Scientist: What surface does the binder cover on this archaeal HepT-like domain-containing protein?

Colleague: A mostly helical face, rich in leucine and isoleucine and bordered by lysines and glutamates.

Scientist: Here is the target: MDELHKRILAEKENVEIALGNLIDAMARNEKTVIELAAIATFLHNIYNGIENILKQILKAKGIDIPESAAWHKELLNISESQGIISQF

And the starting design, a 94-residue minibinder: ESPVEILKKLIRKAKSSKNKIEAKAYTLYFILEFLVAYPEEISDEQAEEIVKLLKTGSAEQKLKLGKKILEIMKEIIKDEEIKEAIKELIEILN

A model of the two together, with the target as the first chain:
């Protein structure tokens, strides 16, 4: 079995969990600051999974990009840039 | 279900979403399903563009990553309905 496809499918499962959680959280009519933070966390996890898949594709082409440990700090920046907090 | 059918379903979900965050979520899932279905269709030239965005790591560059992937998908996908919809999905990620 292709190593690239195995790694992509593993990330897909993780992203699908985060996506389901995001959709469930967004279905609520009113959102507290805590719920907005949870939505931003789930969105971060979706982006992280997509980046991990891209890194696997690049690795199969001979390009290696290390993972960043600073994802949590960047989550708030992404949320503000996309208007997530101001939208709610 | 074929990859094209999955992608078209996600386009419909993104376009019919009640709020901006839900639309973004379905747009990100659209990107995910493309990468699952067509990982080998990304050219070396396109890969170099992705590398530049991944290396910077800034929040601004991560926002541009989603848009860049959608632009790449438009070059790879041959289905005209999907190509046209990608223009709308790029706006959703703004």
């Amino acid at each position: 079995m292709d190593e690239l496809h195995k790694r992509i499918l593993a990330e897909k499962e993780n992203v699908e969990i985060a996506l389901g959680n995001l959709i469930d959280a967004m279905a609520r009519n009113e959102k507290t600051v805590i719920e907005l933070a949870a939505i931003a966390t789930f969105l971060h996890n979706i982006y992280n999974g997509i980046e991990n898949i891209l890194k696997q594709i690049l690795k199969a082409k001979g390009i290696d990009i290390p993972e960043s440990a600073a994802w949590h700090k960047e989550l708030l920046n992404i949320s503000e840039s996309q208007g997530i907090i101001s939208q709610f | 279900e074929s990859p094209v059918e999955i992608l078209k379903k996600l386009i419909r979900k993104a376009k019919s979403s009640k709020n901006k965050i839900e639309a973004k979520a379905y747009t990100l899932y659209f990107i995910l399903e493309f990468l699952v279905a067509y990982p080998e269709e990304i050219s070396d030239e396109q890969a170099e563009e992705i590398v530049k965005l991944l290396k910077t790591g800034s929040a601004e560059q991560k926002l541009k990553l989603g848009k860049k992937i959608l632009e790449i998908m438009k070059e790879i996908i041959k289905d005209e309905e999907i190509k046209e919809a990608i223009k709308e999905l790029i706006e959703i990620l703004n």

Colleague: Every structure here, and every gain, loss or tie, is calculated rather than measured. Each round makes swaps in the incumbent, the best binder so far.

Scientist: First comes N19S+A25S. Binder N19 grazes target M26, and A25, in the second helix, rests on target L22.

Colleague: Predicted binding is reduced, so the start remains the incumbent. S19 has no steady contact, and S25 only brushes target L19 and L22. A hydroxyl may suit that greasy spot poorly, though either swap could be responsible.

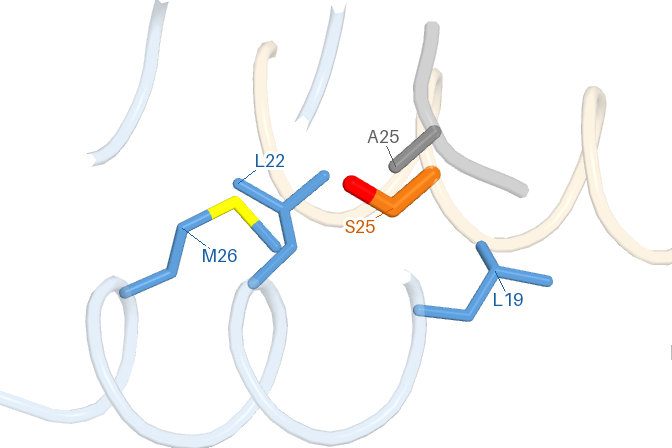
A25S near target L19, L22 and M26, with the old side chain gray, the new one orange and target residues blue. Throughout, dashed lines are the polar contacts of just the one model drawn; only those that persist from model to model count as bonds in the text.

Scientist: What about I50L+V51A, in the third helix? Binder I50 touches target L54, and V51 touches target L58, I63 and I65.

Colleague: The modelled interface improves, and both swaps are carried forward. L50 keeps its partner, while A51 barely reaches the valine's. Binder E22, Y26 and Y29 gain contacts with target I23, L19 and V15, respectively, so the helices may settle differently.

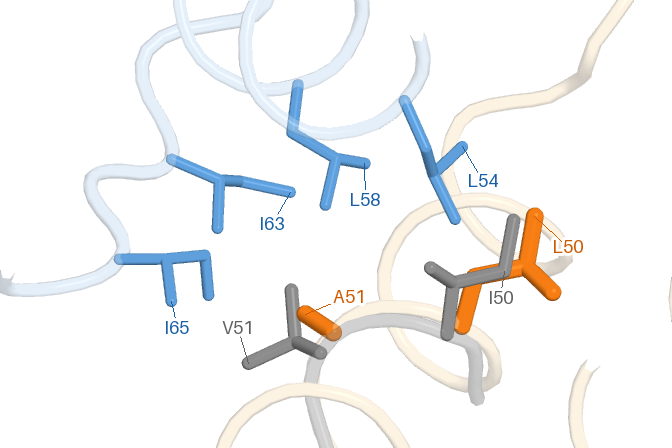
I50L+V51A beside target L54, L58, I63 and I65.

Scientist: Next is K24G+A47N. Binder K24 skims target L43, Y47 and Q87, while A47 lies against target K61.

Colleague: The calculation disfavors the pair. G24 makes no lasting contact, and N47 meets target L58 and I63. Glycine may loosen the helix, or the polar amide may fit badly among hydrocarbons.

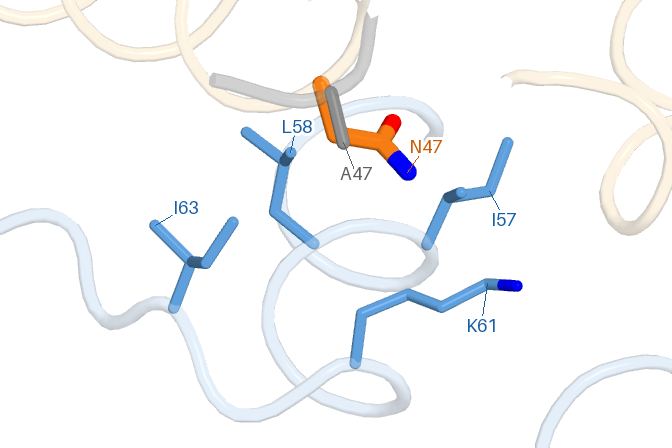
A47N with target I57, L58, K61 and I63.

Scientist: And A25E+A47F, replacing the alanines against target L22 and K61?

Colleague: Predicted binding is sharply reduced. E25 sits among target L22, L43 and I46, and F47 against target L54, I57, L58 and K61. The binder shifts, and its I21 loses its packing. Burying a charge is probably costly, and the ring may add crowding.

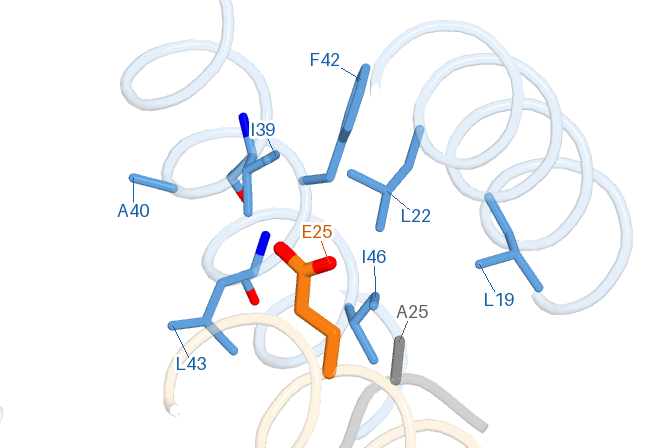
A25E amid target L19, L22, L43 and I46.

Scientist: Then I21R+L50R? Binder I21 contacts target L22, M26 and F88, and L50 contacts target L54.

Colleague: This is heavily disfavored by the calculation. No reliable binding arrangement emerges, so there are no new contacts to interpret. Both swaps bring long, charged chains to hydrophobic sites, a plausible cause.

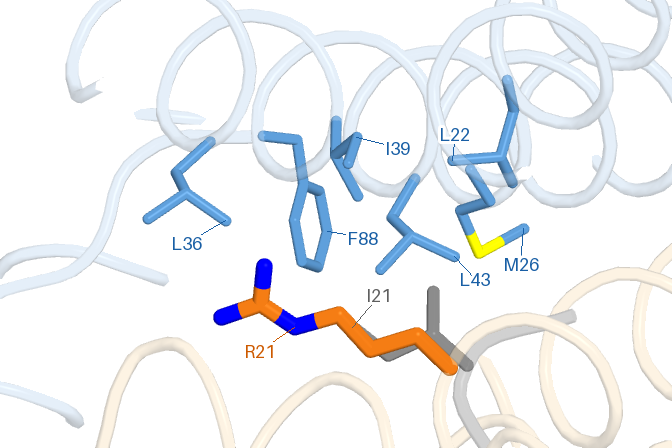
I21R with target L22, M26, I39 and F88.

Scientist: How about Y26F+A47V? Binder Y26 lies on target L19 and I23, and A47 on target K61.

Colleague: Predicted binding is essentially unchanged, so neither is kept. F26 has the same partners, suggesting the hydroxyl is dispensable. V47 adds target L58 without evident benefit.

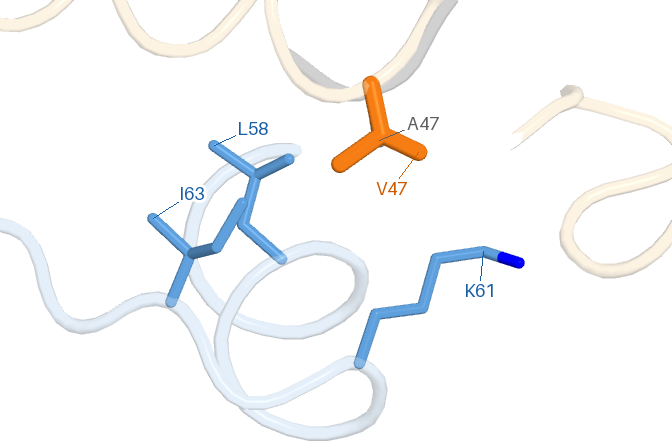
A47V near target L58, K61 and I63.

Scientist: Now E60D, in the fourth helix, where the glutamate has no regular target partner.

Colleague: The calculation has no real preference, and the incumbent stays. Aspartate finds no partner either, so the shorter acid probably matters little here.

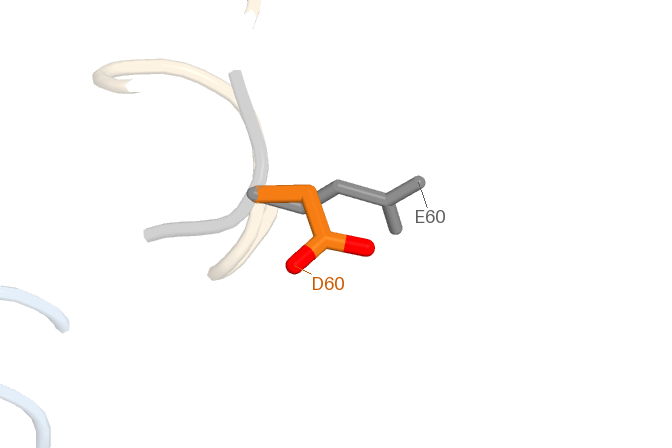
E60D, with no target residue close enough to draw.

Scientist: What happens with Y29L+K62P? Binder Y29 touches target V15, E16 and L19, hydrogen bonding to E16. Binder K62 touches target Y47, forms a salt bridge with E51 and hydrogen bonds to N77.

Colleague: The modelled interface deteriorates. L29 retains only target L19, and P62 only Y47. Lost coverage and polar bonds could explain it, as could proline straining the fourth helix.

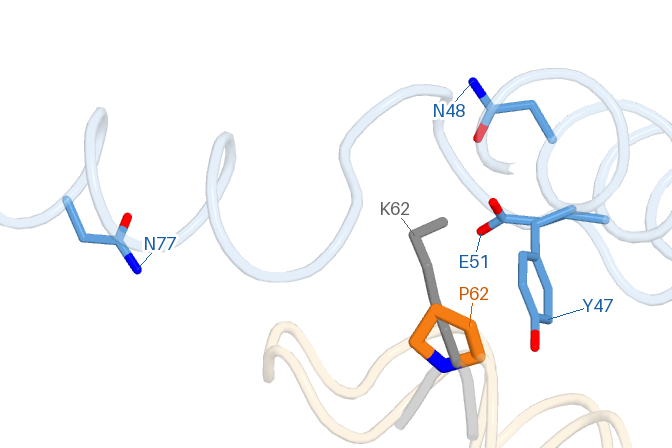
K62P with target Y47, N48, E51 and N77.

Scientist: Consider L32W+E33Y. Binder L32 nestles among target K12, V15, I50 and I53. E33 forms a salt bridge with target K12, though it lies near the like-charged E16.

Colleague: Predicted binding is greatly reduced. W32 additionally reaches target E11 and G49, but Y33 has no stable partner, and binder V36 and P39 lose packing. Tryptophan may wedge the helices apart, and the missing salt bridge may contribute.

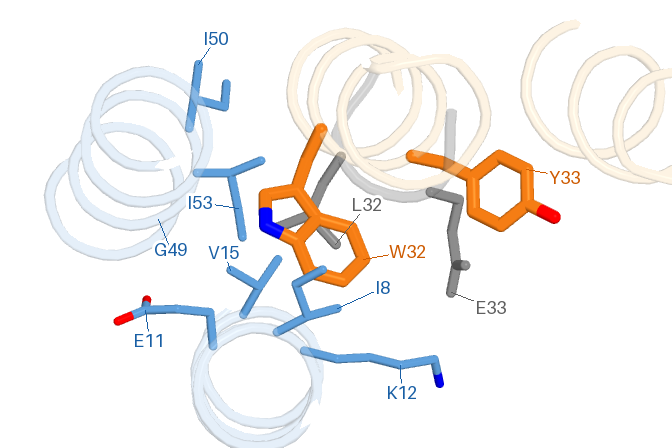
L32W+E33Y with target K12, V15, I50 and I53.

Scientist: And Y29F alone, at the tyrosine that covers target V15 and L19 and hydrogen bonds to E16?

Colleague: Predicted binding holds about level, and tyrosine stays. F29 packs against target K12, V15, E16 and L19 without that bond. The ring's broad coverage, which leucine lacks, seems more important than the hydroxyl.

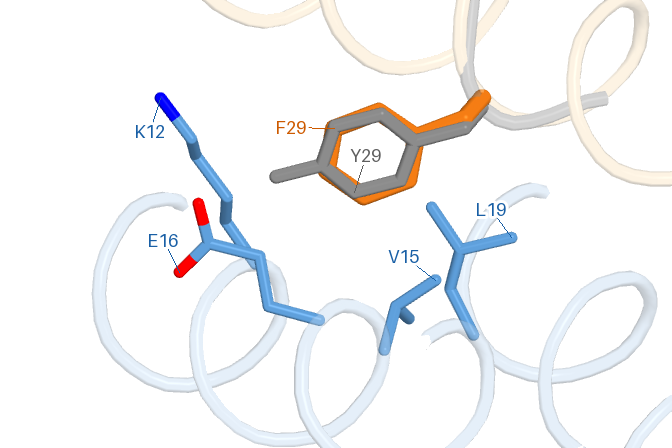
Y29F against target K12, V15, E16 and L19.

Scientist: Next, L28M+L54K. Binder L28 contacts target I46, Y47 and I50. The binder's L54 contacts the target's E51, L54 and I65.

Colleague: The pair is disfavored by the calculation. M28 misses target I46, and K54 merely grazes target S68. Lysine apparently abandons the patch that leucine covers, though the methionine may also cost something.

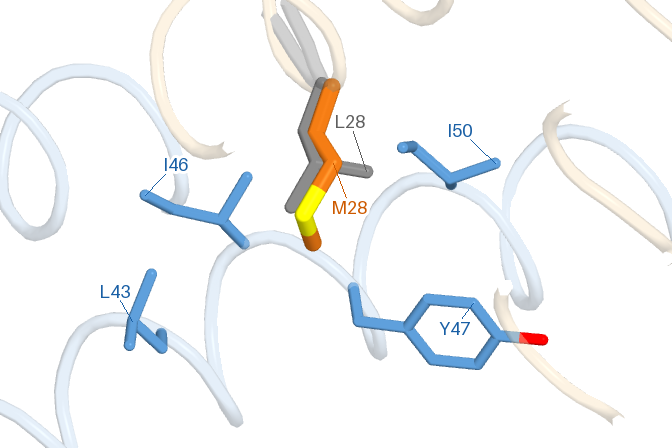
L28M with target L43, I46, Y47 and I50.

Scientist: What does I21T do, at the isoleucine against target L22, M26 and F88?

Colleague: Predicted binding is reduced. T21 touches target I39 instead, and binder E22, A25 and Y26 lose contacts too. Threonine is smaller and more polar, which suggests that hydrophobic bulk here helps seat this end of the helix.

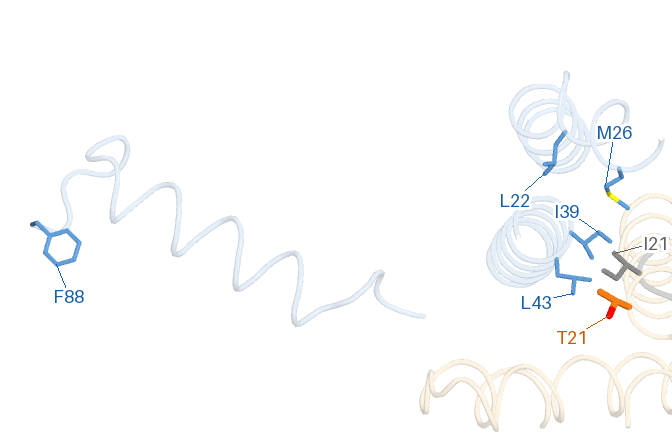
I21T near target L22, M26, I39 and F88.

Scientist: Then E48K+Q61R? Binder E48 rests on target I63, and Q61 has no consistent contact.

Colleague: The calculation favors this pair, which joins the incumbent. K48 hardly touches target I63, while R61 forms a salt bridge with target E51, an acid also paired with binder K62. That bridge is a likely reason, but neither swap is tested alone.

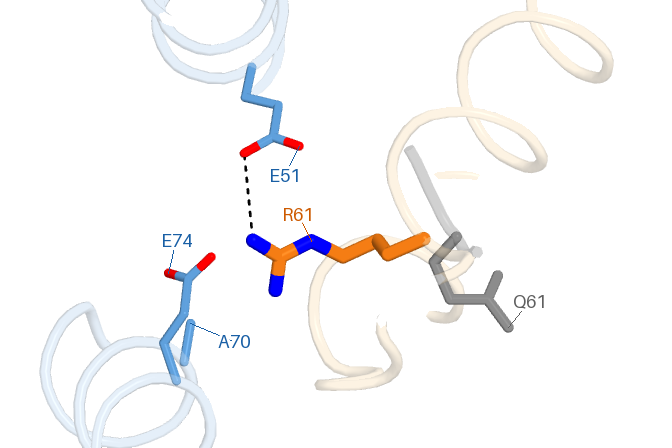
Q61R with target E51, A70 and E74.

Scientist: What about A47V by itself, again at the alanine against target K61?

Colleague: Predicted binding is about the same, so alanine remains. V47 reaches target L58 and I63 as well as K61. There seems to be room for valine, but extra contact need not mean a better interface.

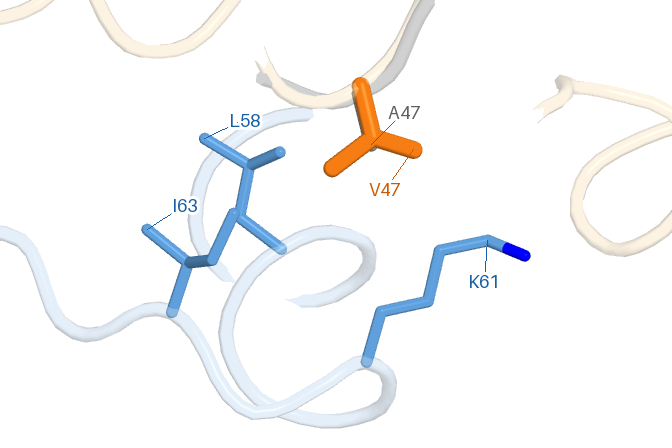
A47V beside target L58, K61 and I63.

Scientist: And E40D+E60D? Binder E40, in a loop, brushes target M1 and H5, while E60 has no steady partner.

Colleague: The modelled interface neither improves nor deteriorates appreciably, and the incumbent stands. D40 just grazes target K61, and D60 stays unpaired. Binder D44 loses its salt bridge to target K61, apparently at little cost.

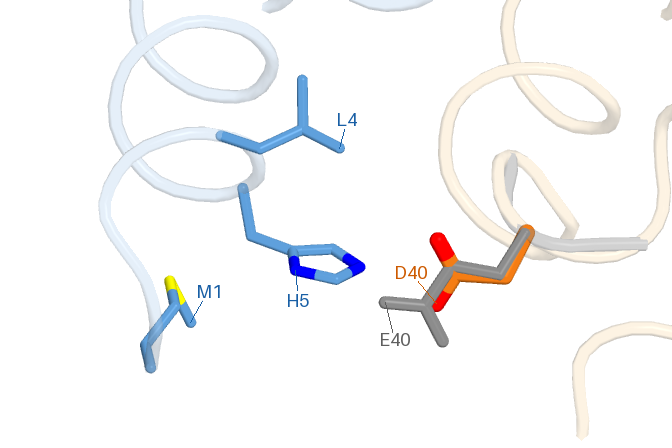
E40D near target M1, L4 and H5.

Scientist: Now L32V, at the leucine among target K12, V15, I50 and I53.

Colleague: Predicted binding is improved, and valine is carried forward. It has the same partners, so the contacts alone don't explain the gain. A compact side chain may fit this spot more comfortably, consistent with the decline in the round containing tryptophan.

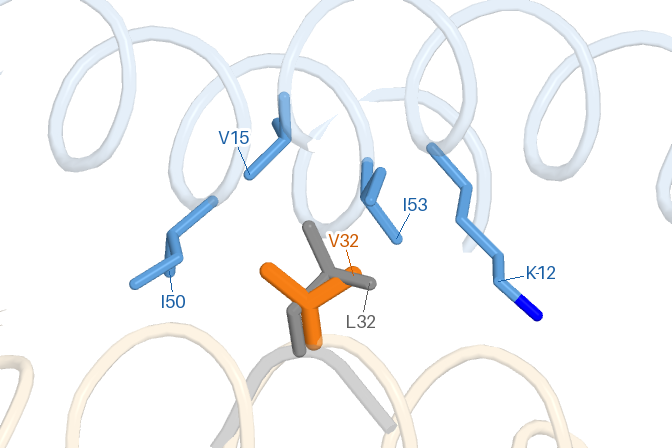
L32V among target K12, V15, I50 and I53.

Scientist: How does D44H+K48G fare? Binder D44 forms that salt bridge with target K61, and K48 lightly touches target I63.

Colleague: Predicted binding is effectively unchanged, and neither is adopted. H44 has no steady contact, and G48 still skims target I63. Neither the bridge nor the lysine side chain looks essential.

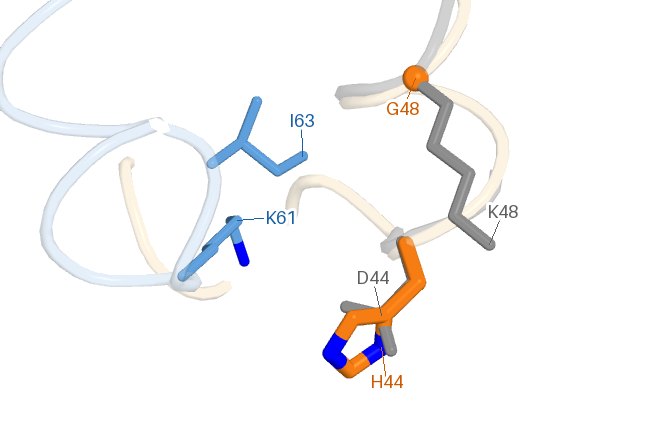
D44H+K48G with target K61 and I63.

Scientist: And L28V, at the leucine against target I46, Y47 and I50?

Colleague: The modelled interface deteriorates, so leucine stays. V28 keeps those partners, but binder V32 loses target I50. The shorter chain may fill this space less well, disturbing neighbouring packing.

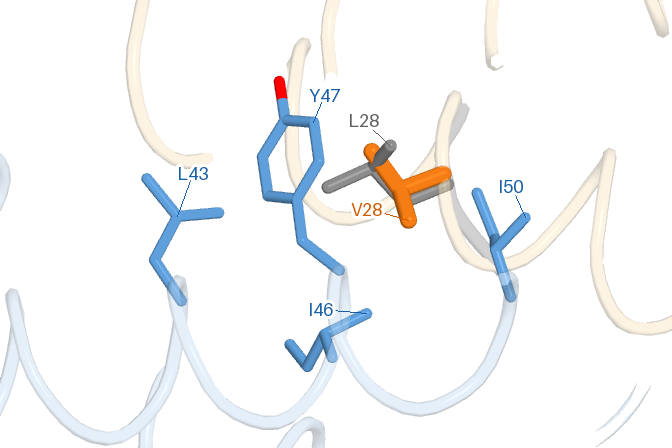
L28V with target L43, I46, Y47 and I50.

Scientist: Which design is best overall?

Colleague: The one carrying L32V+E48K+I50L+V51A+Q61R. Its modelled interface is confident, and predicted binding is greatly improved over the start.

Its sequence is: ESPVEILKKLIRKAKSSKNKIEAKAYTLYFIVEFLVAYPEEISDEQAKELAKLLKTGSAERKLKLGKKILEIMKEIIKDEEIKEAIKELIEILN

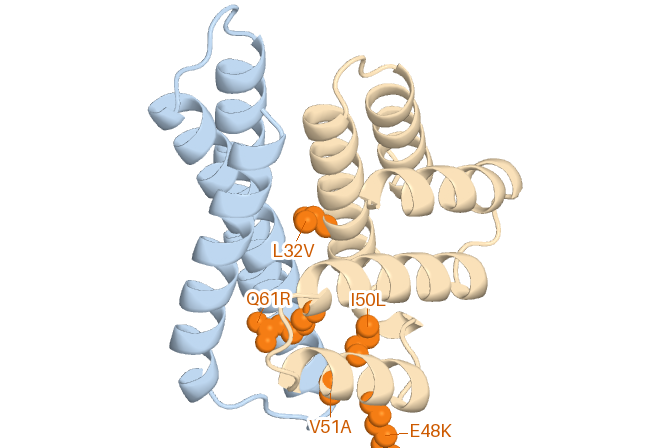
The final complex, with the target pale blue, the binder pale orange and side chains that differ from the start as orange spheres.

Scientist: So what does this target want from a binder?

Colleague: The predictions favor a well-fitted hydrophobic stripe along the binder's second helix: isoleucine at 21 against target L22 and M26, leucine at 28 against I46, Y47 and I50, and compact valine at 32 against V15, I50 and I53. An aromatic ring at 29, with or without a hydroxyl, covers target V15 and L19.

Evidence from paired swaps is less certain. It favors alanine at binder 25 and 51, leucines at 50 and 54 over target L54, and positive side chains at 61 and 62 facing target E51. Binder 40, 44, 48 and 60 tolerate the swaps tried, and 47 accepts alanine or valine.

The calculations argue against shrinking binder 21 or 28. They also suggest avoiding charged or polar groups on the hydrophobic face, bulky rings at 32 or 47, and glycine at 24 or proline at 62.